Q: The target is a TIGR00725 family protein, with this sequence: MQVGVIGSGSCYDDVCEFAFRLGQLLAERGCVVINGGLGGVMEAVSRGVSSRGGVAIGIVPGKDRRDANPYCKYVIATNMGHARNMIIVHSSDVLVAVGGGYGTVSEMAIALKEGKRVVAYKPAVKLEGLIVVKTPEEAVSKALEGLE

The starting antibody, numbered sequentially along each chain, is: VH: QVQLQQSDAELVKPGASVKISCKASGYTSTNYILHWVKQKPEQGLEWIGYIVISHDRLKYNEKFKGKATLTADKSSSTAYMQLNSLTSEDSAVYFCKMEPLQYWGQGTTLTVSS VL: DIVMTQSQKFMSTSLGNRVSVTCKASQNVFDALAWFQQKPGQSPKTLIYSATTRQSGVPDRFTGSGSGTDFTLTINNVQSEDLAEYFCQQYFSIRLTFGGGTKLEIK

Modelled complex:
């Protein structure tokens, strides 16, 4: 099961805590976590995955794998800028959005358009079809429901 | 089965440089974080920095910038720490430490003596 | 920086007893906490990681508990080979920080 985790390149407090715990839970379920490989939510979820010995794949927008946070087990350098977000969406069986702004909203919209399940914690806008959750445990439960 | 093998103890003069190695074996992935840690007798442990072996991302404790230089050779699974402009304050045991697995190297004792 | 505090520097016990070593973090580190043992002249040996998970090869008399800011290493049925110094370490931040250590003595 490949789970895409999307969110801002910066995060604070409850958003970072959510992302970290989400990563732990996904790793415990044997999921591979796909993310943008940078800071904020991407780093927090990757740290959670790594703390449980799981696999986080970072798909970075630049050409240098060294741009990735240290917790991504594997890094794919794309040199595609924002276009790399499509790789994240297409490589994921489901997506979990954690906070975020316009970039995250864009990824959620693309995923919903592609007919993929999107679970969201504190989404900046409500899009029809989002499964909004309040806890990381709920996020994992809703993301994996009927897919395991 | 995971083992971190560090280079031998060093006895050096003030002002010299030393390069300490840490080779990983029994672990097939090159994607791990390697930390370096300093321990002086009766003074506890102090983090120097890390390097990610597979892609050379690194960060230093500000206290050790200019003192330590971290490098890695992915093909041999070996990390290196060079310590420059040595003084008696640098006399310590230096450990490498792996993450996400929590294995320690055996330590390299550095003695800086006039 | 995340400060890790082990309030007891020394502890004494007898063979077969139960001892608890405590560690407090200055901020939430979740369960990204390790305990390691160090004997004089030897390298550290990780006992517990993720606050509660025993490292491979570590006897089950070593148990870890706690999360967030308060952590405990419990040694049941203390053996003579458990004479050592015990450290907590957080790895929630990439900048690792360590407790000051607790020396366990056997009467």
């Amino acid at each position: 099961m490949q789970v895409g985790v999307i969110g801002s390149g910066s995060c604070y407090d409850d958003v970072c805590e959510f992302a970290f715990r989400l990563g732990q839970l996904l790793a415990e379920r044997g999921c591979v976590v796909i993310n943008g490989g940078l800071g904020g939510v991407m780093e927090a979820v990757s740290r959670g995955v790594s703390s449980r010995g799981g696999v986080a794949i970072g798909i970075v927008p630049g050409k240098d794998r060294r741009d990735a946070n240290p917790y991504c087990k594997y890094v794919i350098a794309t040199n595609m800028g924002h276009a790399r977000n499509m790789i994240i969406v297409h490589s994921s069986d489901v997506l979990v959005a954690v906070g975020g702004g316009y970039g995250t909203v864009s990824e959620m919209a693309i995923a919903l358009k592609e007919g993929k399940r999107v679970v969201a914690y504190k989404p900046a806008v409500k899009l029809e079809g989002l499964i909004v959750v309040k806890t990381p445990e709920e996020a994992v439960s809703k993301a994996l429901e009927g897919l395991e | 089965q995971v083992q971190l093998q560090q280079s031998d103890a060093e006895l050096v003069k003030p002002g010299a440089s030393v390069k300490i190695s840490c080779k990983a074996s029994g672990y097939t992935s090159t994607n791990y974080i390697l930390h370096w840690v300093k321990q002086k007798p009766e003074q506890g442990l102090e983090w120097i920095g890390y390097i990610v072996i597979s892609h050379d991302r690194l960060k230093y404790n500000e206290k050790f910038k200019g003192k330590a230089t971290l490098t890695a050779d992915k093909s041999s699974s070996t990390a290196y720490m060079q310590l420059n402009s040595l003084t008696s304050e640098d006399s310590a045991v230096y450990f490498c430490k792996m993450e996400p697995l929590q294995y320690w190297g055996q330590g390299t004792t550095l003695t800086v003596s006039s | 920086d995340i400060v890790m505090t082990q309030s007891q520097k020394f502890m004494s016990t007898s063979l077969g007893n139960r001892v608890s070593v405590t560690c407090k973090a200055s901020q939430n580190v979740f369960d990204a906490l390790a305990w390691f043992q160090q004997k004089p002249g030897q390298s550290p040996k990780t006992l517990i990681y993720s606050a509660t998970t025993r490292q491979s090869g570590v006897p089950d008399r070593f148990t870890g508990s706690g999360s967030g800011t308060d952590f405990t290493l419990t040694i049941n049925n203390v053996q003579s080979e458990d004479l050592a110094e015990y450290f907590c370490q957080q790895y929630f931040s990439i900048r690792l920080t360590f407790g000051g250590g607790t020396k366990l003595e056997i009467k």

A: However plausible, the structures and binding effects here are all computed rather than measured.

Q: What does light I94S do in CDR-L3?

A: It makes a far poorer predicted binder. Light Ile94 lies against target Tyr71 and hydrogen-bonds to it through the backbone. Serine gives no reliable model of the complex, suggesting that the nonpolar side chain matters too.

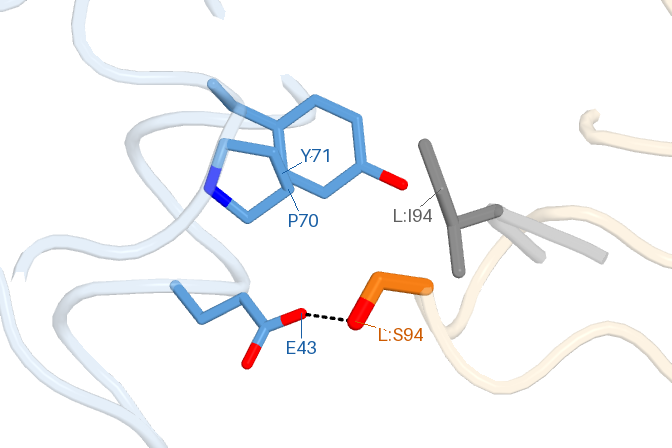
Light I94S near target Pro70 and Tyr71, with the old side chain gray, the new one orange and target residues blue. Throughout, dashed lines are the polar contacts of just the one model drawn; the text follows the consensus of the predictions, so the two can differ.

Q: And light D31S, in CDR-L1?

A: This is also a far poorer predicted binder. Light Asp31 hydrogen-bonds to target Gln24 and forms a salt bridge with Arg52. Serine lacks the charge for that bridge, which may be why no dependable pose emerges.

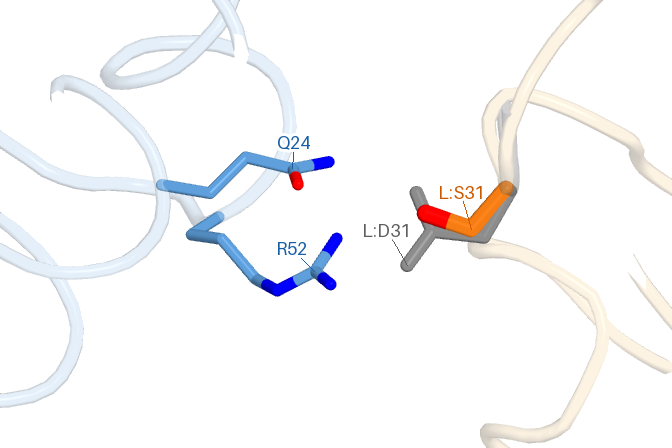
Light D31S, overlaid on the earlier pose, near target Gln24 and Arg52.

Q: What about light D31Y + S50G?

A: The pair gives a much poorer predicted binder, with its placement uncertain. Tyrosine removes the charge facing target Arg52, while glycine replaces a CDR-L2 serine that only grazes target Ser51 and Arg52. The lost charge is a likely cause, but the effects cannot be separated.

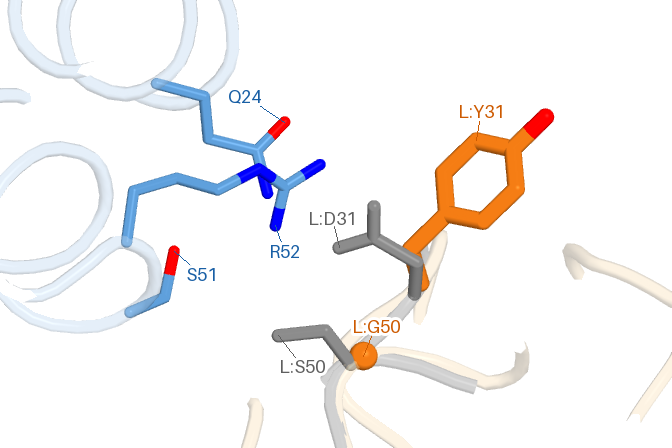
Light D31Y + S50G, overlaid on the earlier pose, near target Gln24, Ser51 and Arg52.

Q: How does heavy Y50D fare in CDR-H2?

A: It is a far poorer predicted binder, so the starting design remains the running best. Heavy Tyr50 rests against target Pro70, and aspartate yields no trustworthy pose. A short, charged group is probably ill suited to covering a proline ring.

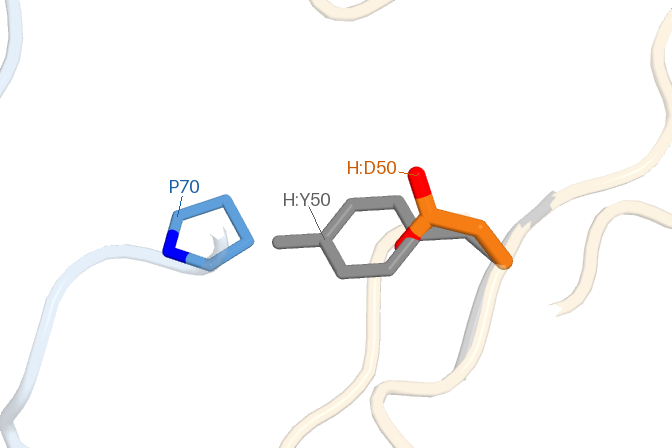
Heavy Y50D, overlaid on the earlier pose, near target Pro70.

Q: What comes of heavy H55Y + light F30I?

A: Together they make a better predicted binder, which becomes the running best. In CDR-H2, heavy His55 only brushes the target, whereas tyrosine reaches Arg65 and Val75 and hydrogen-bonds to the backbone of Asn69 and Cys72. In CDR-L1, isoleucine keeps the phenylalanine's contacts with target Glu17 and Phe20. Light Ser50 also gains a hydrogen bond to target Arg52. The tyrosine's reach plausibly helps, though neither change is tested alone.

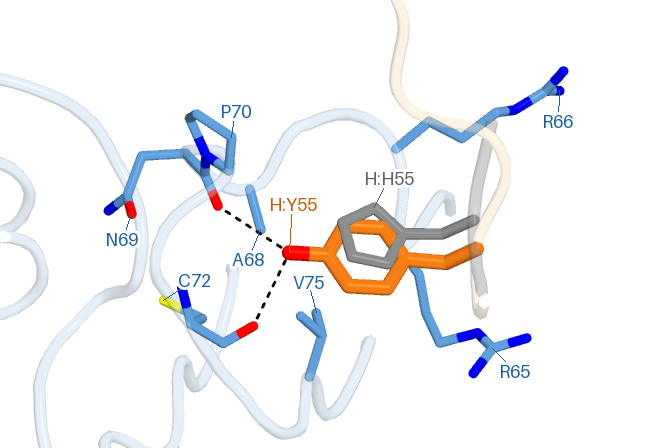
Heavy H55Y near target Arg65, Asn69, Cys72 and Val75.

Q: Staying in CDR-H2, what about heavy R57I?

A: It is a comparable predicted binder and is not kept. Arginine's hydrogen bonds to the backbone of target Arg66 and Ala68 give way to packing against those residues. Heavy Tyr55 shifts its bonds to the backbone of target Lys73 and Val75, light Asn28 meets target Glu17, and heavy Lys74 no longer sits near the like charge of target Arg65. Gains and losses seem to cancel.

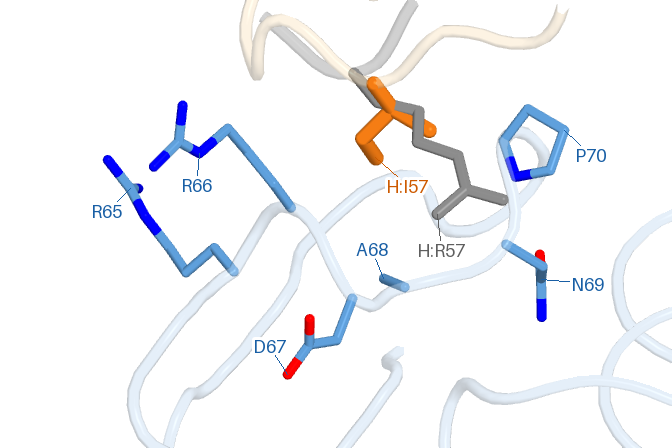
Heavy R57I near target Arg66 and Ala68.

Q: Next is heavy Y55Q + light F92G.

A: That yields a far poorer predicted binder, with no convincing pose. Glutamine replaces the ring lying against target Arg65 and Val75, and glycine removes the CDR-L3 ring against target Phe20 and Arg47. Either loss of aromatic surface could be responsible.

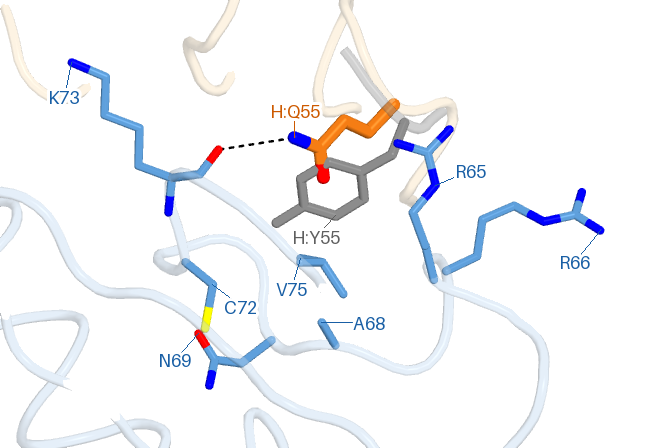
Heavy Y55Q near target Arg65, Asn69, Cys72 and Val75.

Q: And light F92Y?

A: This one is a better predicted binder and takes over as the running best. Like phenylalanine, tyrosine nestles against target Phe20 and Arg47 and keeps the backbone hydrogen bond to Arg47. The added hydroxyl may suit the partly polar surroundings, but the unchanged contacts do not explain the gain.

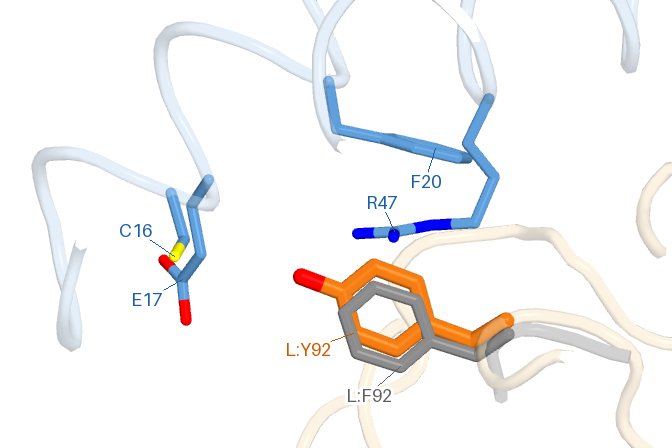
Light F92Y near target Phe20 and Arg47.

Q: What happens with heavy P100A + light D31R?

A: A much poorer predicted binder results, and its pose is unresolved. Heavy Pro100, in CDR-H3, makes only glancing contact with target Ser50. Arginine at light 31 puts a positive charge where aspartate paired with target Arg52. Repulsion is plausible, although losing the proline could also alter its loop.

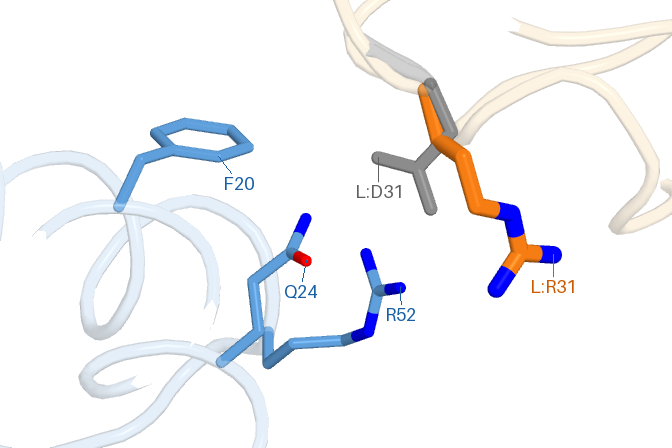
Light D31R, overlaid on the earlier pose, near target Gln24 and Arg52.

Q: What does light I94S do on the present running best?

A: Again it is a far poorer predicted binder. Isoleucine here covers target Pro70 and Tyr71, while serine touches only Tyr71 and loses the backbone hydrogen bond. Heavy Tyr55 also loses its bonds to target Asn69 and Cys72, so the smaller side chain may unsettle the fit along that loop.

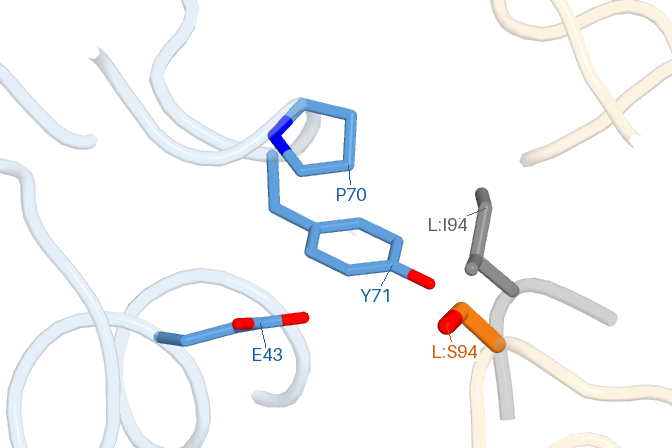
Light I94S near target Pro70 and Tyr71.

Q: How about heavy Y55N?

A: Asparagine makes it a poorer predicted binder. Tyrosine's packing on target Arg65 and Val75 and its bonds to the target backbone give way to a faint touch on Arg66. Heavy Arg57 picks up contact with target Ala68 and Asn69, apparently too little to compensate. Reach and ring surface seem to matter at heavy 55.

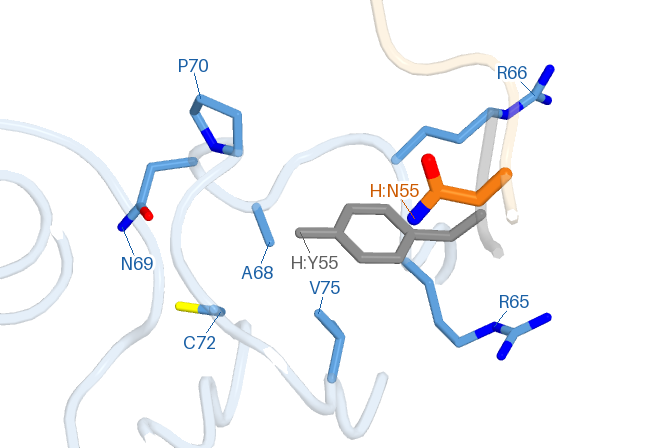
Heavy Y55N near target Arg65, Arg66 and Val75.

Q: And light I94L?

A: The variant is a far poorer predicted binder, with no reliable placement. Leucine matches isoleucine in size and nonpolar character but branches farther from the backbone. Taken with serine, this suggests that the fit against target Pro70 and Tyr71 depends on shape as well as bulk.

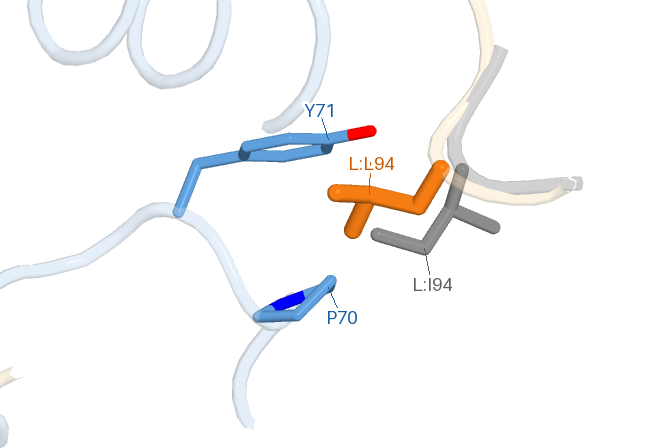
Light I94L, overlaid on the earlier pose, near target Pro70 and Tyr71.

Q: What follows from heavy N31R + R57E?

A: They give a far poorer predicted binder, without a credible pose. Heavy Asn31, in CDR-H1, touches target Lys73 and hydrogen-bonds to its backbone, and arginine there could be repelled by the lysine. Glutamate at heavy 57 cannot donate arginine's hydrogen bond to the backbone of target Arg66. Either change may contribute.

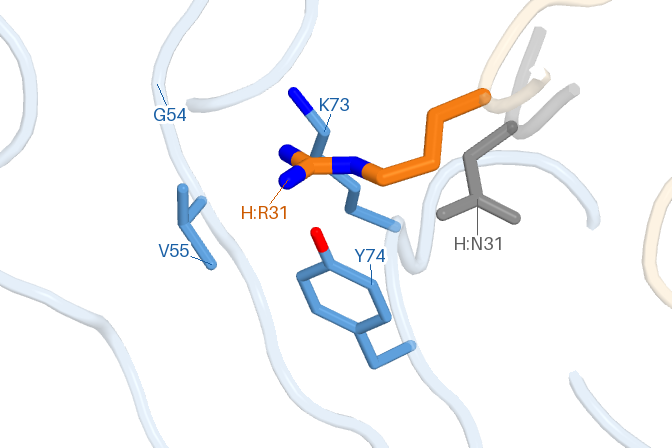
Heavy N31R, overlaid on the earlier pose, near target Lys73 and Tyr74.

Q: What about heavy N31H?

A: Histidine gives a better predicted binder and is carried forward in the running best. Where asparagine engages only target Lys73, the ring lies against Tyr71, Cys72 and Lys73 and hydrogen-bonds to the backbone of Pro70 and Cys72. A flat side chain that can both pack and bond appears to suit this loop.

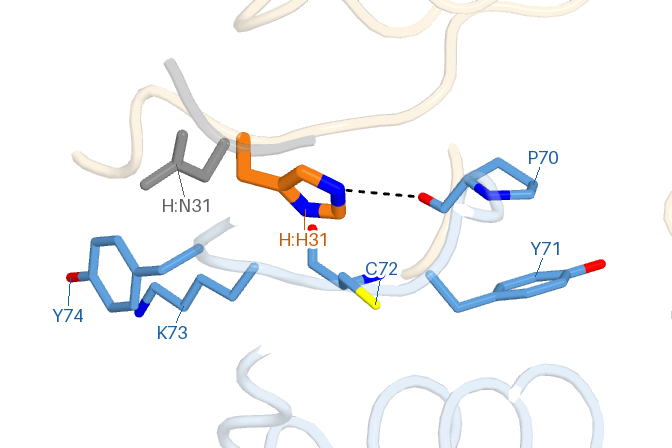
Heavy N31H near target Pro70, Tyr71, Cys72 and Lys73.

Q: How does light N28Y do in CDR-L1?

A: It is a poorer predicted binder. In the running best, light Asn28 hydrogen-bonds to target Glu17, whereas tyrosine merely leans against it. Light Ser50 gains a bond to target Arg52, but that apparently does not make up for leaving the carboxylate without its partner.

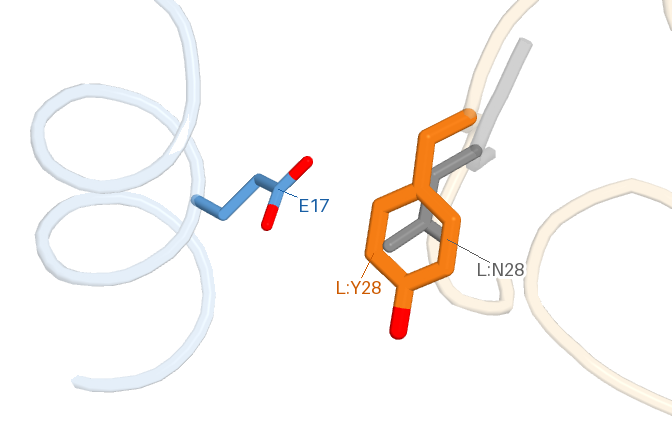
Light N28Y near target Glu17.

Q: And heavy V52T + D56G, both in CDR-H2?

A: The result is neither a better nor a poorer predicted binder, and the running best stands. Threonine, shaped much like valine, still meets target Pro70. Glycine gives up most of aspartate's contact with target Arg66, and heavy His31 loses its packing on target Tyr71. These losses seem tolerable, at least in combination.

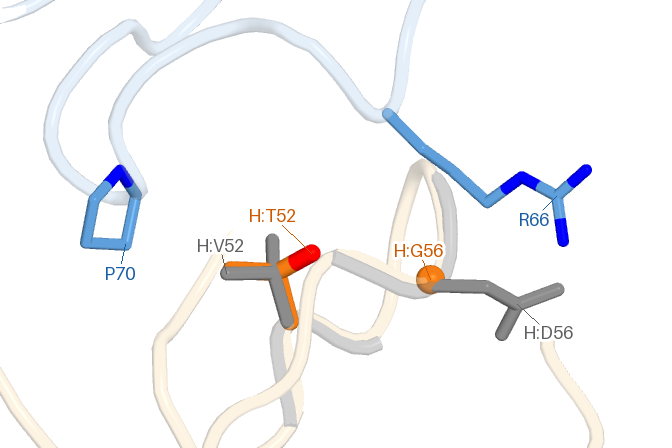
Heavy V52T + D56G near target Arg66 and Pro70.

Q: What does heavy H31L do?

A: Leucine makes a far poorer predicted binder. Of histidine's contacts along target Pro70 to Lys73, only packing on Lys73 remains, and heavy Arg57 loses a bond to the backbone of target Asp67. Leucine's side chain cannot hydrogen-bond as histidine and asparagine do, which probably explains much of the drop.

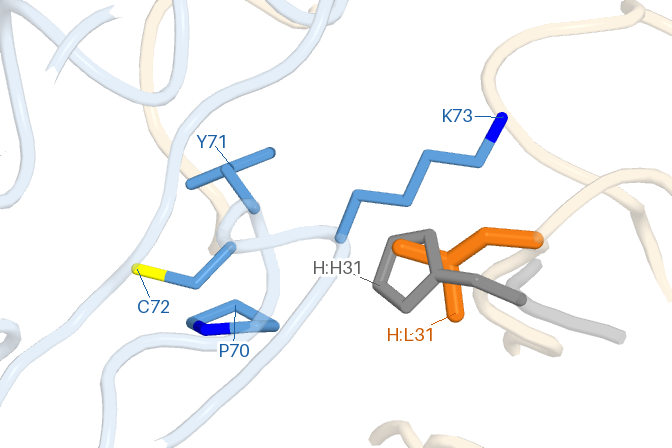
Heavy H31L near target Pro70, Tyr71, Cys72 and Lys73.

Q: Which design is best overall?

A: The one carrying heavy N31H + H55Y and light F30I + F92Y. It is a far better predicted binder than the start, with a confidently modelled interface. Its sequence is: VH: QVQLQQSDAELVKPGASVKISCKASGYTSTHYILHWVKQKPEQGLEWIGYIVISYDRLKYNEKFKGKATLTADKSSSTAYMQLNSLTSEDSAVYFCKMEPLQYWGQGTTLTVSS VL: DIVMTQSQKFMSTSLGNRVSVTCKASQNVIDALAWFQQKPGQSPKTLIYSATTRQSGVPDRFTGSGSGTDFTLTINNVQSEDLAEYFCQQYYSIRLTFGGGTKLEIK

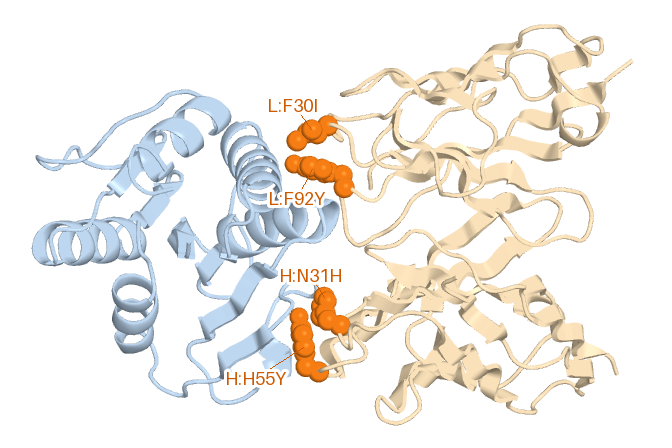
The final complex, with the target pale blue, the binder pale orange and side chains that differ from the start as orange spheres.

Q: What does this target want from a binder?

A: Along the target's stretch from Arg65 to Val75, the predictions favor rings that both pack and hydrogen-bond to the backbone: histidine at heavy 31 and tyrosine at heavy 55. Around target Pro70 and Tyr71, they favor close-fitting cover from heavy Tyr50 and light Ile94, alongside the untested heavy Ile33.

On the target's helices, they favor a negative charge at light 31 for Arg52, a hydrogen-bond partner at light 28 for Glu17, and tyrosine at light 92 against Phe20 and Arg47, with a nonpolar residue nearby at light 30. Heavy 52, 56 and 57 look more tolerant.

The predictions argue against removing or reversing the charge at light 31, shrinking the tyrosines at heavy 50 or 55, putting a purely nonpolar side chain at heavy 31, and replacing light Ile94, even with leucine.